# Nanobody swaps against a Bacillaceae PilZ domain-containing protein

The nanobody covered a patch of loops and neighbouring strand on a PilZ domain-containing protein from Bacillaceae, where isoleucines lay among charged side chains. All structures and binding effects described here were computed, not measured in a laboratory.

Target sequence: MRFKRQEAFRYQFGQPLPCTFRIVRIDNKEIESDKGAAEIHDISPRGMRIKTSLDIPPRPRDIQIEVTFMLNDVEFSFIGTLVWQRKTTGDYYYGLQLLLSFQQEEILIREIKRYAVLHNSRQRP

Starting nanobody: EVKLVESGGGLVQPGGSLRLSCAASGRTISRFYMGWYRQTPGKQRDLVAGITSFGSTIYGDSVKGRFTISRDNTKNTVYLQMNSLKPEDTAVYYCAAFRYELATNRVVEYWGQGTQVTVSS

Predicted structure:
Amino acid sequence: MRFKRQEAFRYQFGQPLPCTFRIVRIDNKEIESDKGAAEIHDISPRGMRIKTSLDIPPRPRDIQIEVTFMLNDVEFSFIGTLVWQRKTTGDYYYGLQLLLSFQQEEILIREIKRYAVLHNSRQRP
Amino acid sequence: EVKLVESGGGLVQPGGSLRLSCAASGRTISRFYMGWYRQTPGKQRDLVAGITSFGSTIYGDSVKGRFTISRDNTKNTVYLQMNSLKPEDTAVYYCAAFRYELATNRVVEYWGQGTQVTVSS
């Protein structure tokens, strides 16, 4: 098991994982939004790539979102910053930079490994 | 469209108390982030207090422990209880409402016209 500052660990979901999100901060201002639906395509302790039909340009604004999802009957809610957007046909992909506590990271890694074992025909940790 | 109207400002002695009200009309503010800001001439508006739709609050450092923000969504109103007032609290106080609309990708921002608070002996 590697514990390097540049961990390459990133799990790709064979079936994208459903999530919800809401905007919580723009340009250092707290803000409210309704919930949006998205799908998590890959995840690591540092970030995730999500897909949604909603257009949320991350520039020039600094946008933070809260992402909520279930993995192995464990609910996670993370704060992330939108760092890039890629338009596809009818949808958008977003890269999120996550800011996890040490405890959040430990739990996430444990649950990703458990998930991968249950679905091992598709992914390796 | 939301219209915000502040009231409750006035002249008060140091150590006194005031309660500001911000009445909203046009649509409910129950899903807005609400805040109180203050401004003295020649300076930028400073955050005094903010409250989320679910009741979480934040305060500027200079008012912590003395001011309390609250909301009553049934009356479409936000309050700022100001205790132990000091001369440096003298300012125009503004109510503001912020929301991001996902469907239109827009920041929605409303401001009241402000109410003067003067703390002097």

Numbering is sequential along each chain and follows no antibody scheme. At the start, all three of the binder's CDR loops met the target stretch from E30 to D34. Each mutant was made from the incumbent, the best design up to that point.

## V108Y

Binder V108, in CDR3, had no lasting contact with the target. The V108Y mutant was predicted to engage the target more strongly than the starting design did, and became the incumbent.

Y108 made no lasting contact either. However, binder L102 gained packing against target F21 and a backbone hydrogen bond to D34, while binder R99 lost its salt bridge to D34. The tyrosine may have acted indirectly, by adjusting CDR3.

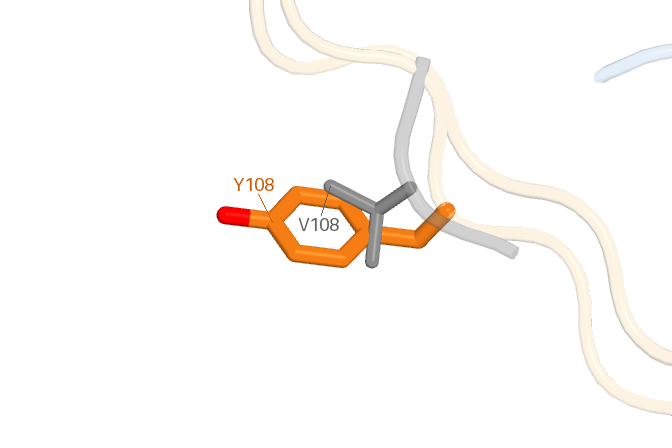
V108Y, with the old side chain gray and the new one orange; target residues, blue in other close-ups, are too distant to appear. Each close-up shows one of several predicted models, with close polar atoms joined by dashes; a bond that most other predictions lack is treated as absent in the text.

## Y33N

Binder Y33, in CDR1, lay against target E30, I31 and E32. Next to the incumbent, the Y33N mutant was predicted to bind far worse. No reliable binding position emerged, perhaps because asparagine was too small to replace the ring's broad packing surface.

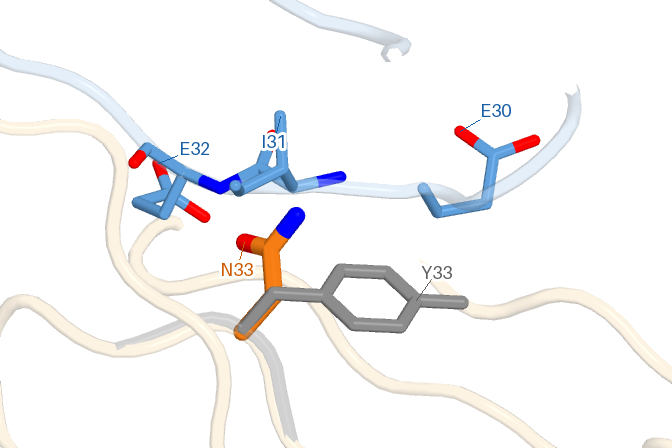
Y33N laid onto the incumbent's pose, beside target E30, I31 and E32.

## Y33I and Y100M

These swaps replaced binder Y33, which covered target E30 to E32, and CDR3's Y100, which touched target I23, I26, I31 and S33 and paired backbones with E32. The computed outcome for binding was a decline.

The nanobody docked elsewhere, with I33 against target T81, Q97 and L99, and M100 against V83, W84, G95 and Q97. Losing both rings probably undermined the original site, though their effects could not be separated.

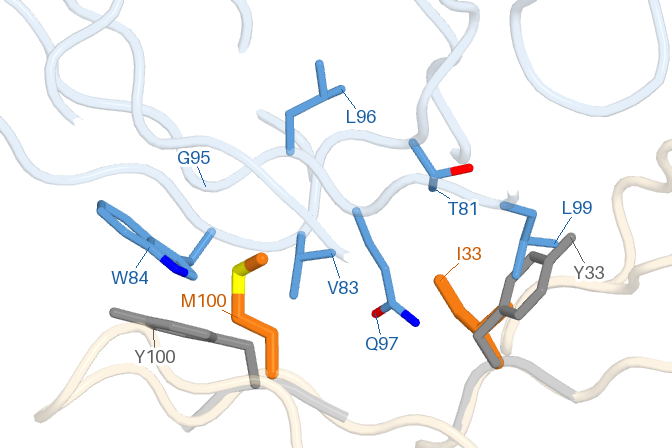
Y33I and Y100M, with the old binder laid onto the new pose near target T81, V83, W84, Q97 and L99.

## R99E

Binder R99, in CDR3, only grazed target I31 to D34. With R99E, the modelled grip loosened sharply, and no dependable pose remained. A likely cause was repulsion between the new glutamate and the target's acidic E32 and D34.

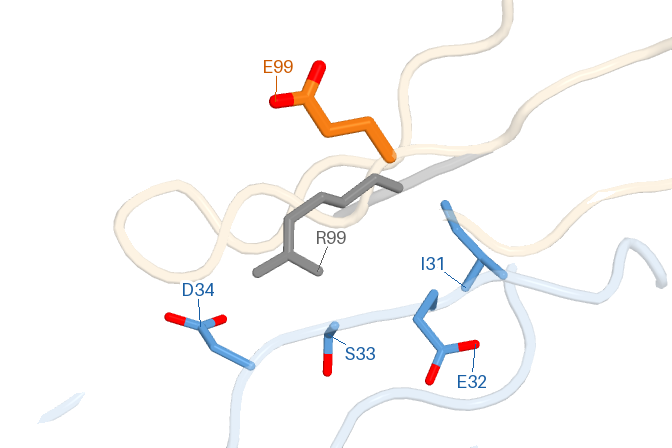
R99E laid onto the incumbent's pose, beside target I31 to D34.

## F98Y

Binder F98, in CDR3, rested on target K29 and I31. With F98Y applied, predicted binding was greatly reduced. The tyrosine kept both contacts and added a hydrogen bond to K29, so the contacts did not explain the drop. Partly burying a hydroxyl may have cost more than the bond returned.

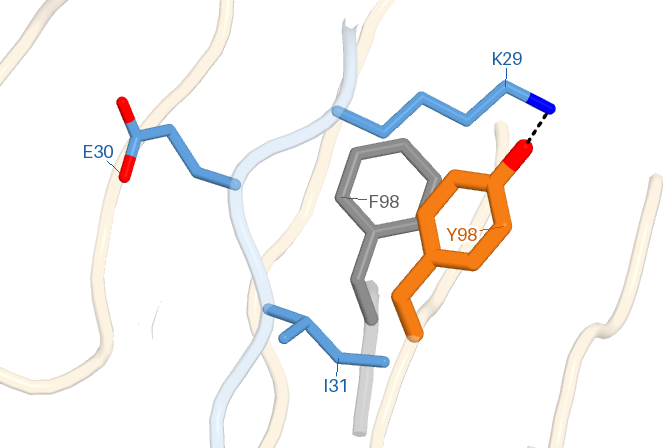
F98Y beside target K29, E30 and I31.

## Y100V

Binder Y100 spanned target I23, I26, I31 and S33. The Y100V mutant was predicted to engage the target less strongly than the incumbent did.

Valine retained I31, S33 and the backbone hydrogen bond with E32 but lost I23 and I26, and binder L102 parted from target K35. The shorter side chain apparently could not cover the isoleucine cluster.

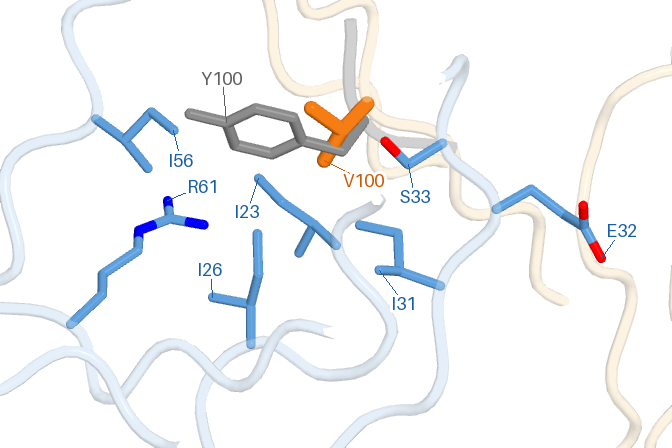
Y100V among target I23, I26, I31, E32 and S33.

## F98E

Glutamate replaced the binder's F98 ring, which leaned on target K29 and I31. Next to the incumbent, this mutant bound far worse in the predictions and could not be placed with confidence. A carboxylate probably made a poor neighbour for hydrophobic I31, despite the nearby lysine.

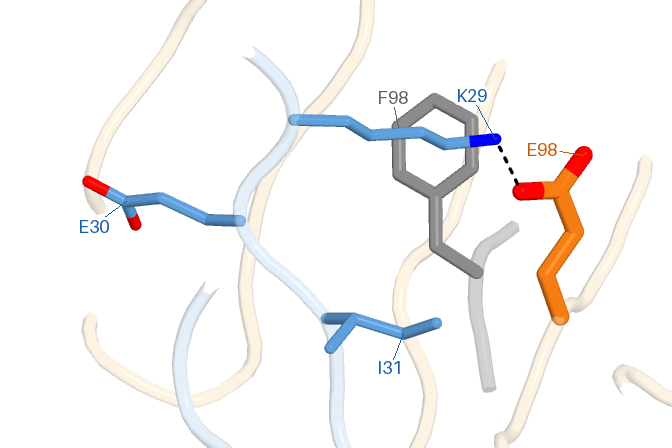
F98E with target K29, E30 and I31.

## Y33H and L102S

Both swaps removed packing residues: binder Y33 met target E30 to E32, and CDR3's L102 nestled among target F21, I23, D34, K35 and L54. The predicted outcome was a steep decline in binding, with no trustworthy pose. Smaller, more polar side chains plausibly packed poorly, but neither swap could be blamed alone.

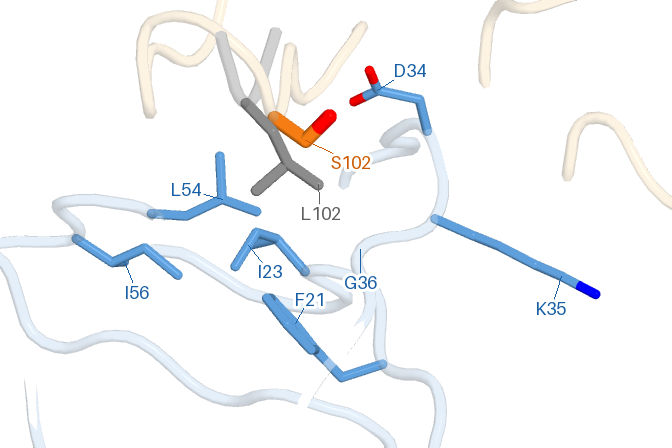
L102S laid onto the incumbent's pose, among target F21, I23, D34, K35 and L54.

## F32I and N105D

Binder F32, in CDR1, brushed target E32, while N105, in CDR3, sat against target P57. The double mutant's modelled grip loosened greatly, and its position became uncertain. Either a reshaped CDR1 or the added negative charge near target D55 could have contributed.

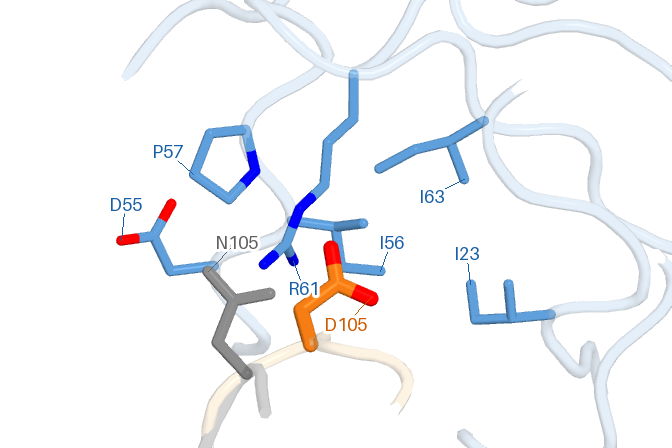
N105D laid onto the incumbent's pose, near target D55, P57 and R61.

## N105G

This swap removed the binder's N105 side chain, which touched target P57. With N105G applied, predicted binding was enhanced, and the mutant became the incumbent.

G105 gave up the P57 contact and formed a backbone hydrogen bond to target R61. Glycine allows backbone angles that most residues resist, which may have let CDR3 settle more comfortably.

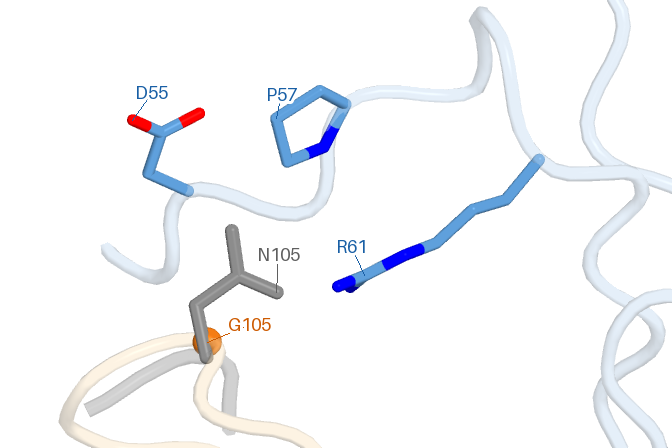
N105G near target D55, P57 and R61.

## R31D and T52N

Binder R31, in CDR1, and T52, in CDR2, each made only glancing contact with target E32. The double mutant was predicted to engage the target more strongly than the incumbent did, and both swaps were carried forward.

D31 and N52 still skimmed E32, and N52 also brushed target R22. Such faint contacts did not explain the gain or show which swap mattered.

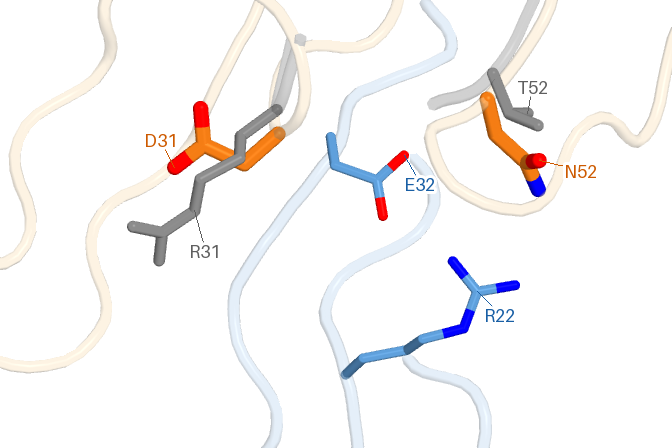
R31D and T52N with target R22 and E32.

## Y100F

Y100F removed just the hydroxyl from the binder ring that covered target I23, I26, I31 and S33. Next to the incumbent, the mutant was predicted to bind worse.

Phenylalanine preserved that packing and the backbone bond with target E32, leaving no obvious cause. Since every replacement tried here lacked the hydroxyl, that group may have helped, perhaps through target R61, to which Y100 had hydrogen-bonded in the starting design.

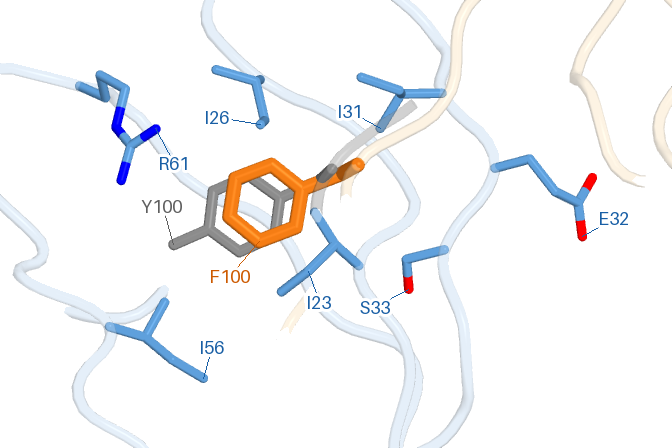
Y100F among target I23, I26, I31, S33 and R61.

## F32K and L102E

Charged residues replaced binder F32, at the fringe of target E32, and L102, which contacted target F21, I23, D34, K35 and L54. The computed outcome for binding was a large decline.

The nanobody adopted another pose, with E102 against target W84 and K32 lacking a steady partner. Glutamate probably suited leucine's largely hydrophobic niche poorly, although F32K may also have hurt.

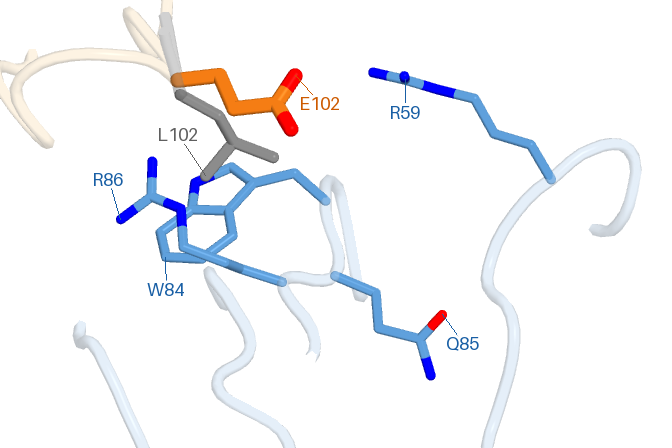
L102E, with the old binder laid onto the new pose near target R59, W84, Q85 and R86.

## Y33T

Threonine replaced binder Y33, which stretched along target E30 to E32. The mutant's predicted grip loosened markedly. T33 held no steady contact and the pose shifted, costing binder S53 its backbone bond to target E32 and binder I58 its packing on E30. The tyrosine thus seemed to help seat CDR2 as well.

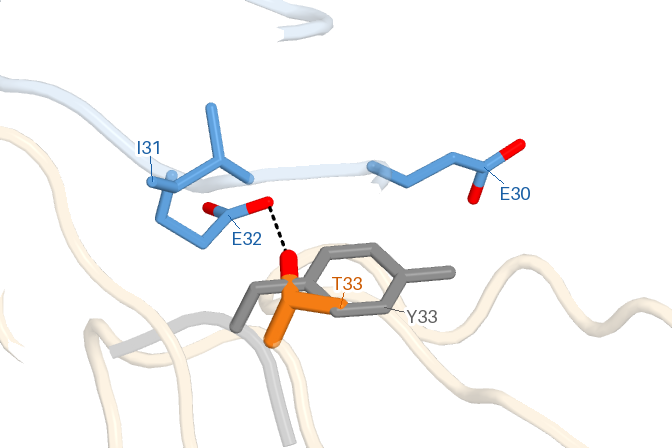
Y33T beside target E30, I31 and E32.

## S53H

Binder S53, in CDR2, pressed against target E32 and hydrogen-bonded to it, including through the backbone. With S53H applied, computed binding was reduced. Histidine kept these interactions, but neighbouring binder F54 came away from target R22, suggesting that the extra bulk disturbed the loop.

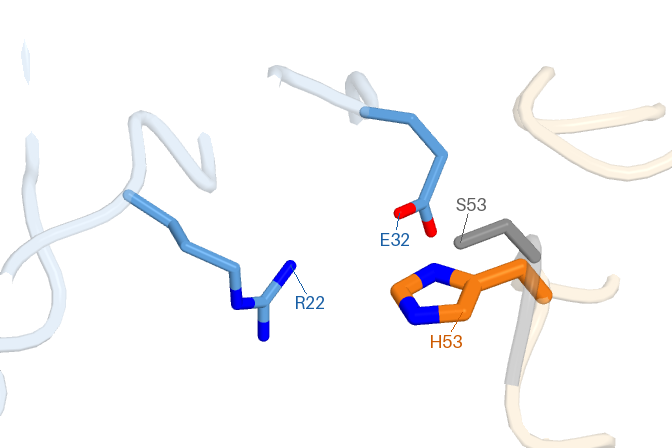
S53H with target R22 and E32.

## F98E in the updated background

F98E was repeated with N105G, R31D and T52N present, where binder F98 still rested on target K29 and I31. The mutant was predicted to engage the target far less strongly than the incumbent did. E98 touched I31 but lost K29, again suggesting that an opposite charge was no substitute for a nonpolar ring.

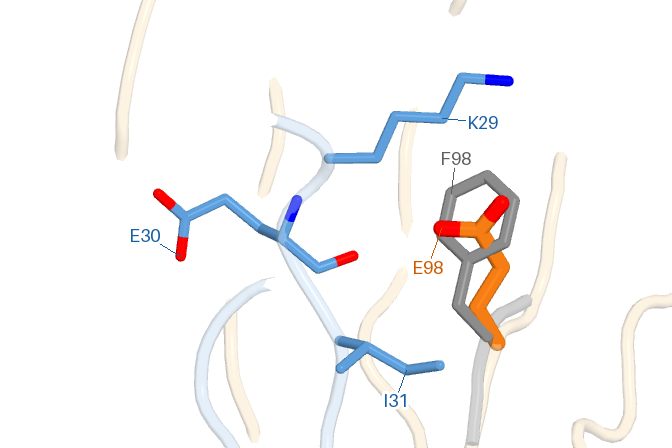
F98E near target K29, E30 and I31.

## Y33V

Valine took the place of binder Y33, which lay across target E30 to E32. Next to the incumbent, the mutant was predicted to bind far worse. The nanobody relocated, with V33 against target Q97 and L99. Like the small polar replacements, this small hydrophobic one apparently lacked the ring's reach.

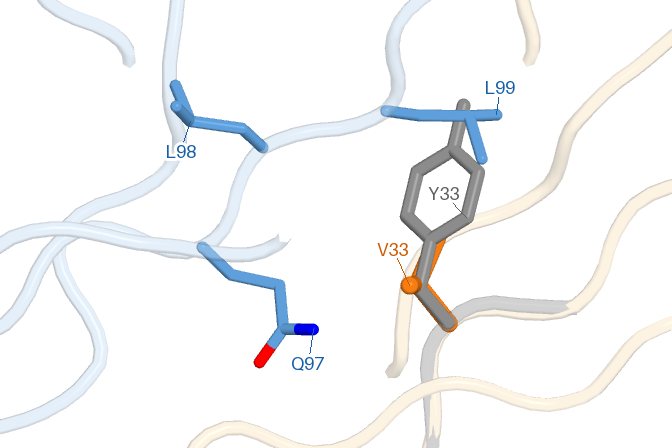
Y33V, with the old binder laid onto the new pose near target Q97, L98 and L99.

## The resulting design

The best design carried R31D, T52N, N105G and V108Y, and was predicted to bind far better than the start. Its confidently modelled interface included a salt bridge from binder E109 to target K29, although the G105 bond to target R61 was no longer among its steady contacts.

Final nanobody: EVKLVESGGGLVQPGGSLRLSCAASGRTISDFYMGWYRQTPGKQRDLVAGINSFGSTIYGDSVKGRFTISRDNTKNTVYLQMNSLKPEDTAVYYCAAFRYELATGRVYEYWGQGTQVTVSS

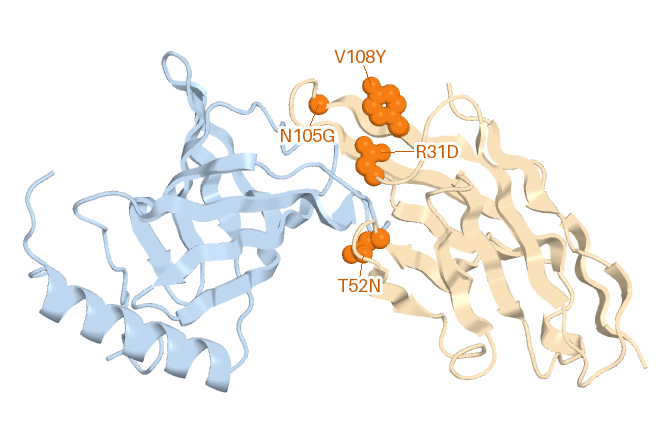
The whole final complex, with the target pale blue, the binder pale orange and side chains that differ from the start as orange spheres.

## What this target wanted from a binder

The predictions favored large aromatic and hydrophobic side chains around the target's K29 to K35 loop and adjacent strand. Binder Y33 covered E30 to E32, F98 supplied a nonpolar ring against K29 and I31, Y100 spanned the isoleucines, and L102 reached F21, I23 and L54. Leucine's importance was less certain, because it was only replaced alongside other swaps. Backbone hydrogen bonds from binder S53, Y100 and L102 to target E32 and D34 supported this packing.

Around that core, the predictions favored serine over histidine at binder position 53, glycine at 105, tyrosine at 108, and D31 together with N52. They argued against smaller residues at 33, polar groups at 98, a negative charge at 99, and trimming Y100, even by its hydroxyl alone.